# Editing a minibinder against an Aha1-like domain from Wenxinia marina

Target, the Activator of Hsp90 ATPase homologue 1/2-like C-terminal domain-containing protein: MITGTGGAGGHSENEISIAASPQKVFEALTTPDLALRWLPPPPMTCEMHAFDARPGGAIHYVLTMPPERADEAKTPAGDVCRGRFVEVEPPSRLVEVFTFDGDDPGLRGEMEVEITLEETTFGTRLRAVCRNIPPAIDPVANRHGWDHSLHQLRELVEG

Starting binder, 72 residues: SMEEDFRRIFRKYLELARKVARERGDPLLKDAVFEAYERLQERTKRRGEVLSPEEIDRRFKELFLEVLEEFR

Structure prediction before any mutation:
């Protein structure tokens, strides 16, 4: 159940088992039309601007609350997620980095996300490790967001 | 074989959990199926046991419920 230490030093870990091949999971991780369906934690939606899964390729998407819950959002324009792919090793490994806008010194730096896929008898074990989480970002909240997204990924690829 | 029985029983419970998880919005049910399967496989291998399909099913159900309580 609990697979990571969470939080301290800007680090989090998530693990999920998926009844689909590593190739199918990797496709969903790297295809923009698929990624927009699993990335937003419920009830948010995703607007995909860039998701170019090759080394150096751009990542840019916006997560927004649905209209009926807009009063729960602090920013009507949504949460902006920017970054790039660093390593793309089909079908087993993906490294992304994210940067965050703003003048807050606690948002400086690049958060690294390493996703690995291990083939298992009945599918794939996926591990996501976030490193260098900016101090202004709560690692526990980060881990929970990834947990929701990864569960959506599993539903998407299992059909 | 016992390995075929494990696979068949796992798929049965995964499909049941998928239907219930979708209806209730509870993704932890599938997580619990995977965890219980791993625990039963590891325990069976470590102990050198040969289990009938009925015993696999029975023990799997017990582990699944135990894991669900741990997840709460």
């Amino acid at each position: 159940m609990i697979t990571g230490t969470g939080g301290a030093g800007g680090h989090s870990e998530n693990e999920i088992s998926i009844a689909a091949s590593p190739q199918k999971v990797f496709e969903a991780l790297t295809t923009p039309d698929l990624a927009l369906r699993w990335l937003p934690p419920p009830p948010m939606t995703c607007e995909m601007h860039a998701f170019d899964a090759r080394p150096g390729g751009a990542i840019h998407y916006v997560l927004t609350m649905p209209p009926e819950r807009a009063d729960e959002a602090k920013t009507p324009a949504g949460d902006v997620c920017r970054g790039r792919f660093v390593e793309v090793e089909p079908p087993s490994r993906l490294v992304e980095v994210f940067t965050f806008d703003g003048d807050d010194p606690g948002l400086r730096g690049e958060m690294e996300v390493e996703i690995t896929l291990e083939e298992t008898t009945f599918g794939t074990r996926l591990r996501a490790v976030c490193r260098n989480i900016p101090p202004a970002i709560d690692p526990v909240a980060n881990r929970h967001g990834w947990d929701h997204s990864l569960h959506q990924l599993r539903e998407l690829v299992e059909g | 074989s016992m390995e075929e029985d494990f696979r068949r029983i796992f798929r049965k419970y995964l499909e049941l959990a998928r239907k219930v998880a979708r209806e209730r919005g509870d993704p932890l049910l599938k997580d619990a199926v995977f965890e219980a399967y791993e625990r039963l496989q590891e325990r069976t291998k470590r102990r050198g046991e040969v289990l009938s399909p009925e015993e696999i099913d029975r023990r799997f159900k017990e582990l699944f419920l135990e894991v669900l309580e741990e997840f709460r």

The target site spanned a helix (D147, H151, R154, E155, E158), strand residues (I16, S17, I18, R125) and loops (A19, A20, T120, T121, F122). The binder faced it with helices 1 and 2. All structures and binding effects here are model predictions, not experimental findings.

Each mutant was compared with the parent sequence, the best design up to that point. Edited residues belong to the binder, and target residues are marked as such.

## Mutant 1: F10→W and F34→V

F10 in helix 1 rested on target F122, and F34 in helix 2 covered target S17, I18 and A19. The pair made predicted binding weaker. The mutant could not be placed reliably, perhaps because enlarging one side chain and shrinking the other spoiled the fit. The parent sequence was kept.

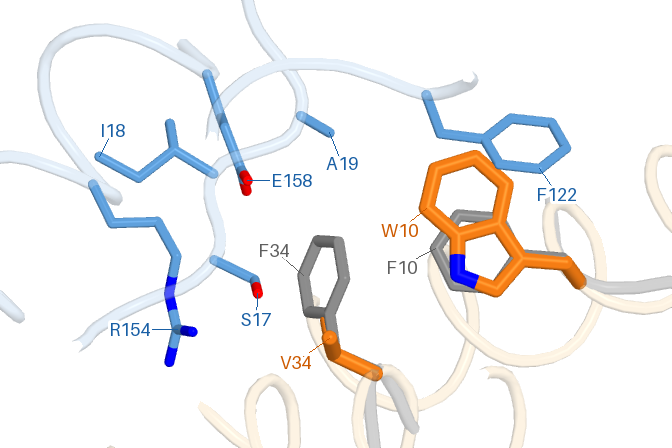
F10→W and F34→V laid onto the parent's pose near target S17, I18, A19 and F122, with old side chains gray, new ones orange and target residues blue. In every panel, a dashed line is a polar contact in that particular model; a bond that most other predictions lack is treated as absent in the text.

## Mutant 2: R22→N and L28→Y

R22 in helix 1 formed a salt bridge with target E155, while L28 in helix 2 had no stable partner. Carrying both edits, the binder formed a stronger modelled interaction than the parent sequence. N22 only grazed target E155, but Y28 lay against target D147 and H151 and hydrogen-bonded to D147. This new anchor may have outweighed the lost salt bridge. Both edits were carried forward.

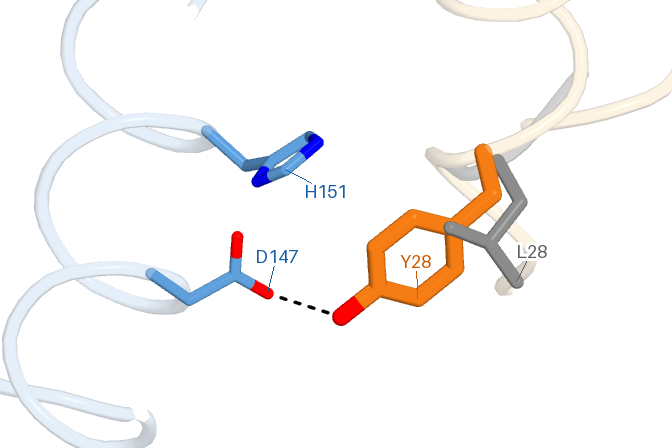
L28→Y beside target D147 and H151.

## Mutant 3: R7→K and D31→E

R7 in helix 1 brushed target F122. D31 in helix 2 hydrogen-bonded to target H151 and paired with target R154. The edits were predicted to be highly unfavorable for binding, and were dropped. No dependable pose emerged. Both preserved charge, so side-chain length or shape probably mattered.

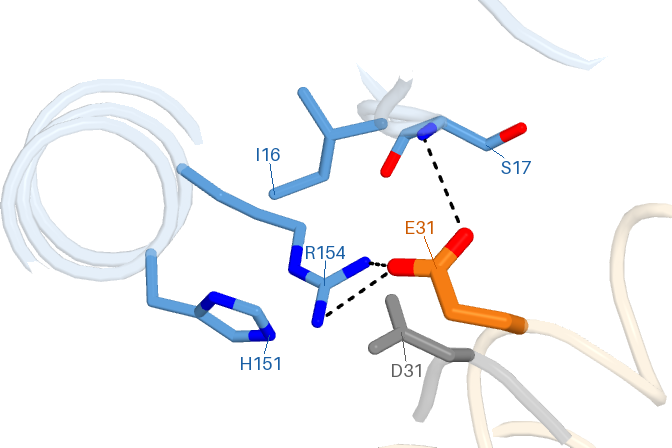
D31→E near target H151 and R154.

## Mutant 4: F6→I and D31→G

F6 in helix 1 lightly touched target F122, and D31 bridged target H151 and R154. Computed binding worsened sharply, so the parent sequence stayed. The mutant's placement was uncertain. Glycine removes the carboxylate and tends to destabilize helices, although I6 may also have contributed.

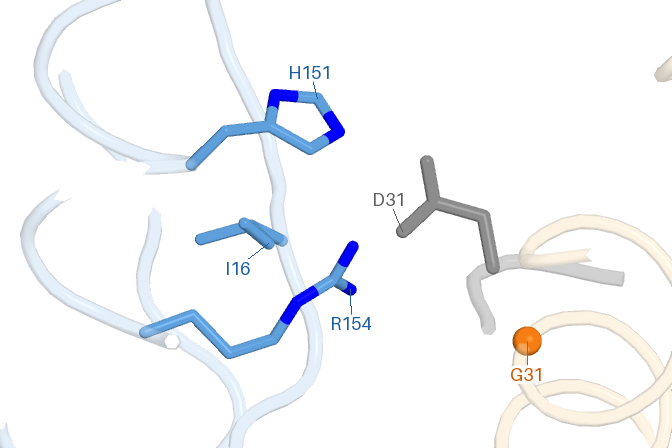
D31→G near target H151 and R154.

## Mutant 5: D31→E and F34→L

D31 engaged the target helix, and F34 covered the neighboring strand and loop. With these edits, the target was expected to be held far more weakly. There was no trustworthy pose, and the pair was discarded. A longer acid and a nonaromatic side chain could each have disturbed this face of helix 2.

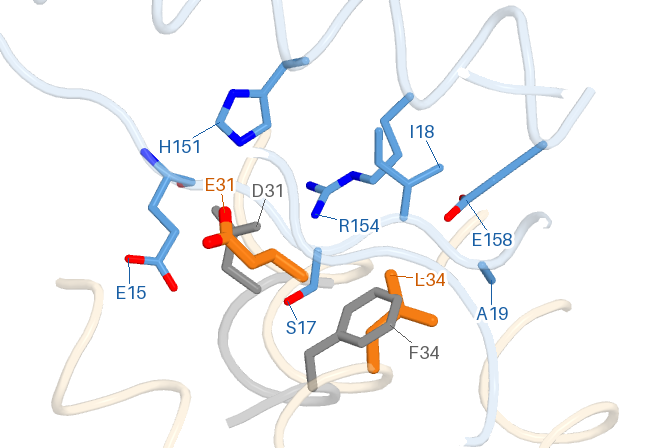
D31→E and F34→L near target S17, I18, A19, H151 and R154.

## Mutant 6: E38→L and Q41→T

In helix 2 of this parent, E38 skimmed target S17 and Q41 leaned on target F122. The edits weakened predicted binding and were not kept. Neither new residue held a lasting contact, suggesting that these shorter side chains fell short of the target.

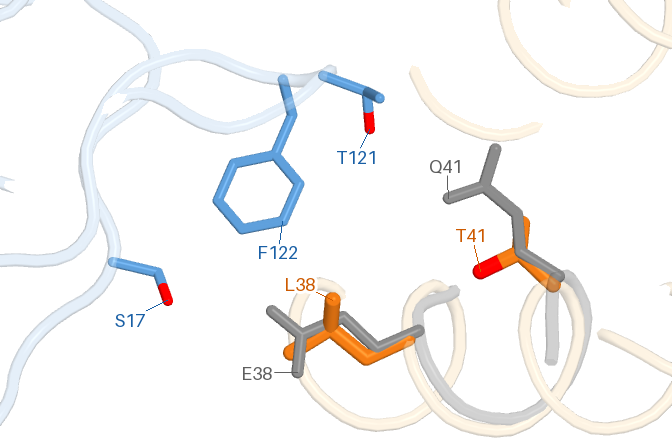
E38→L and Q41→T near target S17, T121 and F122.

## Mutant 7: K30→R

K30 in helix 2 formed salt bridges with target E155 and E158 while lying against the like-charged target R154. Carrying R30, the binder formed a much weaker modelled interaction, and K30 was retained. The pose became unreliable. Lysine's compact tip may reach both glutamates where a broad guanidinium would crowd target R154.

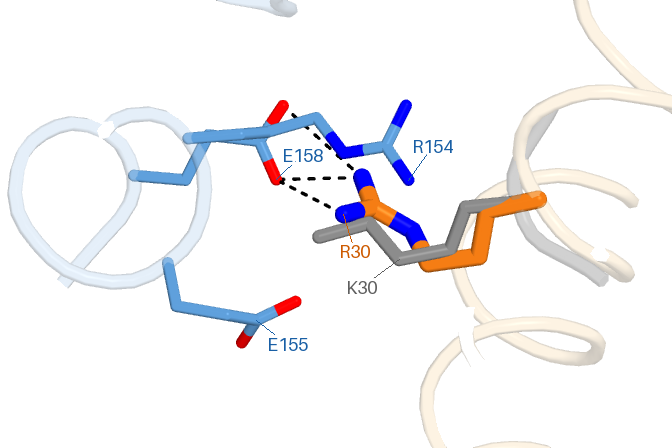
K30→R among target R154, E155 and E158.

## Mutant 8: Y28→F and F34→E

Y28 hydrogen-bonded to target D147 and lay on target H151, while F34 covered target S17 to A19. The pair was strongly unfavorable for predicted binding and was set aside. No convincing pose was found. Losing the hydroxyl and putting a charge on a largely nonpolar patch were both plausible costs.

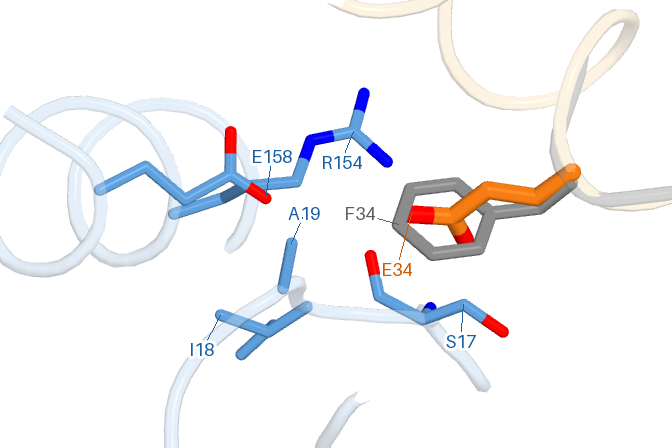
F34→E laid onto the parent's pose near target S17, I18 and A19.

## Mutant 9: F6→W and F10→Q

Both phenylalanines met target F122, F6 only lightly. Computed binding deteriorated greatly, leaving the parent sequence in place. The binder's position could not be established. Polar Q10 may have removed needed packing, or bulky W6 may have obstructed it.

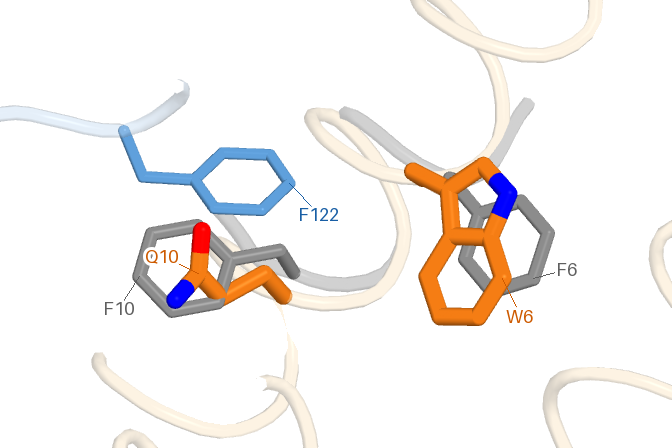
F6→W and F10→Q beside target F122.

## Mutant 10: Y28→H and K30→N

Y28 contacted target D147 and H151, and K30 paired with target E155 and E158. The target was expected to be held much less tightly, and neither edit was adopted. The pose was again uncertain. Histidine has less reach than tyrosine and asparagine cannot form salt bridges, so both anchors may have loosened.

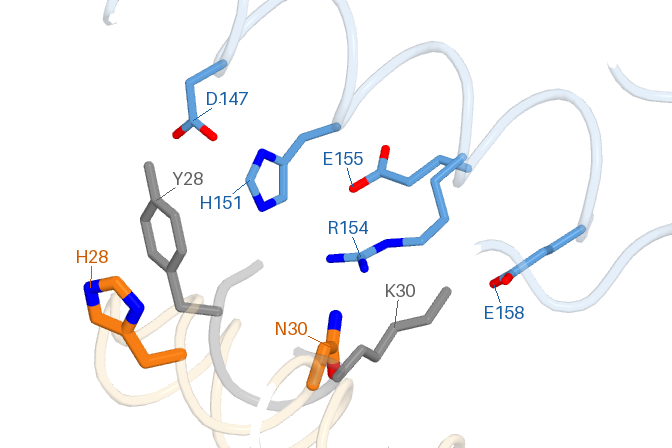
Y28→H and K30→N near target D147, H151, E155 and E158.

## Mutant 11: Y37→A

Y37 in helix 2 pressed against target F122. The edit made predicted binding much stronger. A37 still touched target F122, and F34 and E38 now did too. R7 settled on target T121 and E38 hydrogen-bonded to target S17, while Y28 stopped packing on target D147. The tyrosine ring had probably kept the target loop from seating closely. This became the parent sequence.

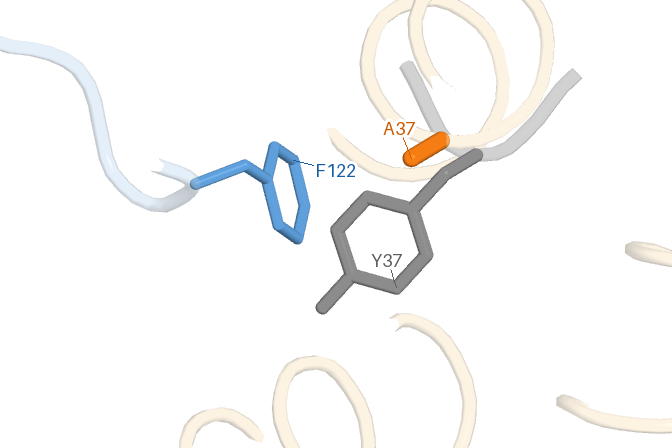
Y37→A beside target F122.

## Mutant 12: R7→H and E38→W

R7 lay on target T121 and hydrogen-bonded to its backbone. E38 had a hydrogen bond to target S17, a salt bridge to target R125 and packing against target F122. The mutant formed a weaker modelled interaction and was not pursued. H7 reproduced arginine's contacts, but W38 merely grazed target F122 and R125, making the loss of glutamate the likelier cause.

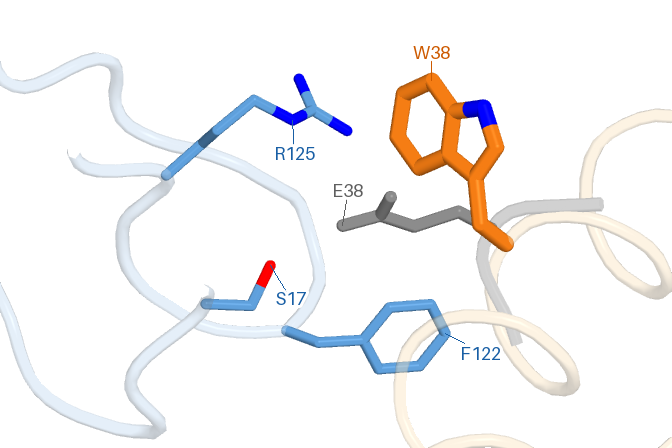
E38→W near target S17, F122 and R125.

## Mutant 13: L29→I and E35→A

Neither helix 2 residue had a persistent target contact. The pair was favorable for predicted binding, and both edits were carried forward. I29 and A35 also stayed off the target, so the contacts did not explain the gain.

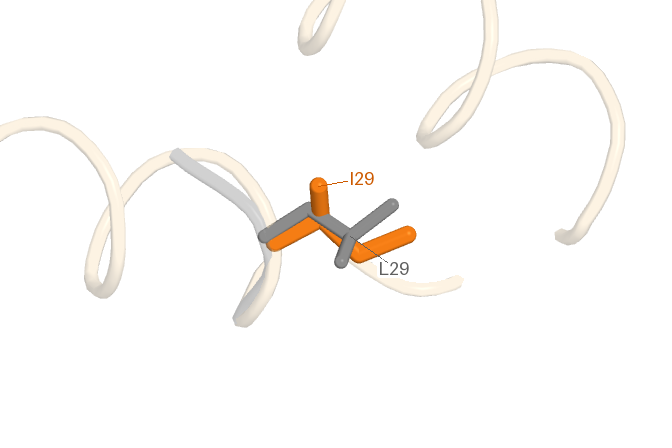
L29→I, with no target residue close enough to be drawn.

## Mutant 14: Q41→L and V67→I

Q41 hydrogen-bonded to target T121 and packed against it and target F122. V67 in helix 3 had no target partner. Computed binding improved. L41 kept the packing without the hydrogen bond, and I67 remained off the interface. R11 gained packing and a backbone hydrogen bond at target A19, while F34 left target F122. Leucine may have suited the aromatic loop better, though its effect was not separated from that of I67. Both edits joined the parent sequence.

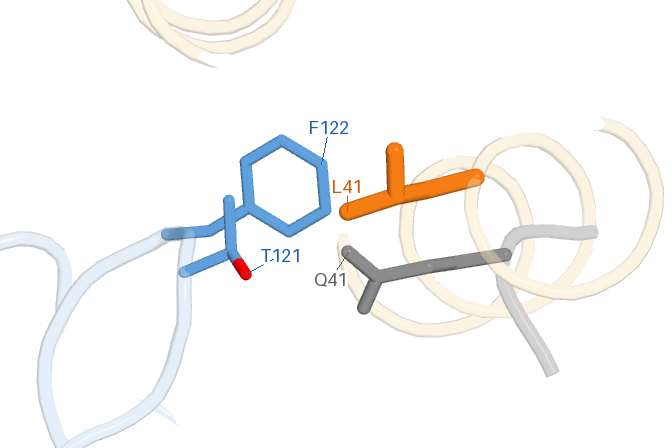
Q41→L beside target T121 and F122.

## Mutant 15: F10→Y

F10 still lay against target F122. With tyrosine there, the target was expected to be held far more weakly, so F10 stayed. Y10 kept that packing and E38 regained its hydrogen bond to target S17, but R11 lost its contacts with target A19. The added hydroxyl may have been hard to accommodate, shifting helix 1.

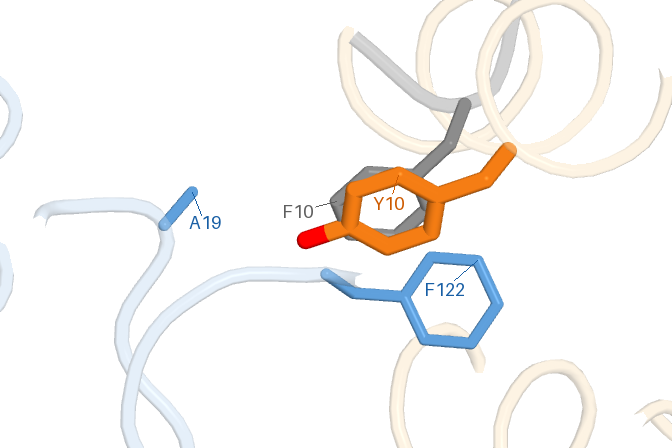
F10→Y near target A19 and F122.

## Mutant 16: F10→I and L41→I

Both residues packed on target F122, and L41 also met target T121. The edits made predicted binding weaker and were left out. Both isoleucines kept those partners, R18 gained a salt bridge to target E155 and F34 returned to target F122, but R11 lost its hydrogen bond to target A19. The β-branched side chains may have fitted less well.

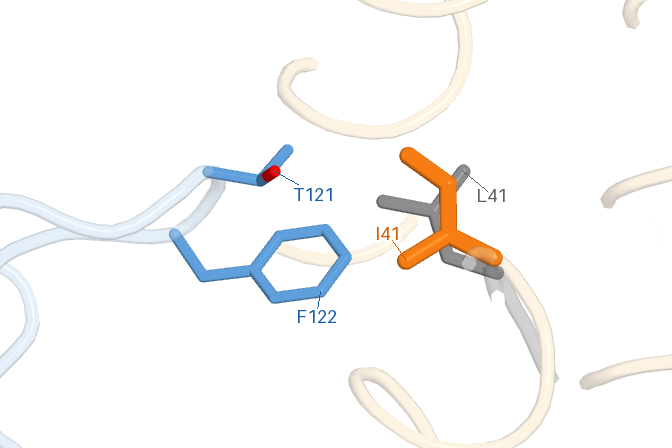
L41→I beside target T121 and F122.

## The final design

Mutant 14 was the best overall, carrying R22→N, L28→Y, L29→I, E35→A, Y37→A, Q41→L and V67→I. Its predicted binding was far stronger than that of the starting binder, and its interface was modelled with confidence.

Final sequence: SMEEDFRRIFRKYLELARKVANERGDPYIKDAVFAAAERLLERTKRRGEVLSPEEIDRRFKELFLEILEEFR

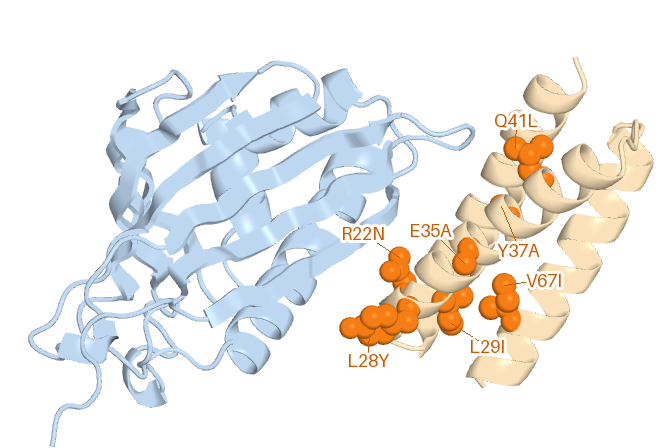
The final complex, with the target pale blue, the binder pale orange and side chains that differ from the start shown as orange spheres.

## What the predictions favor at this target

Around target F122, the predictions favored a close nonpolar fit from binder F6, F10 and L41, with room left by a small residue at 37. Polar contacts bordered this patch: binder E3 and R7 hydrogen-bonded to target T121, R11 to the backbone of target A19, and E38 paired with target R125. Binder F34 covered target S17 to A19.

Along the target helix, they favored binder Y28 for target D147 and H151, the short acid D31 for target H151 and R154, and K30 for target E155 and E158. Binder P27 added packing on target H151 and a backbone hydrogen bond to target R154.

The clearest things to avoid, each tested alone, were tyrosine at binder position 37 or 10 and arginine at 30. Replacing Y28, D31, F34 or E38 also lowered predicted binding, though only in paired edits. Even conservative substitutions at the interface were often predicted to be costly.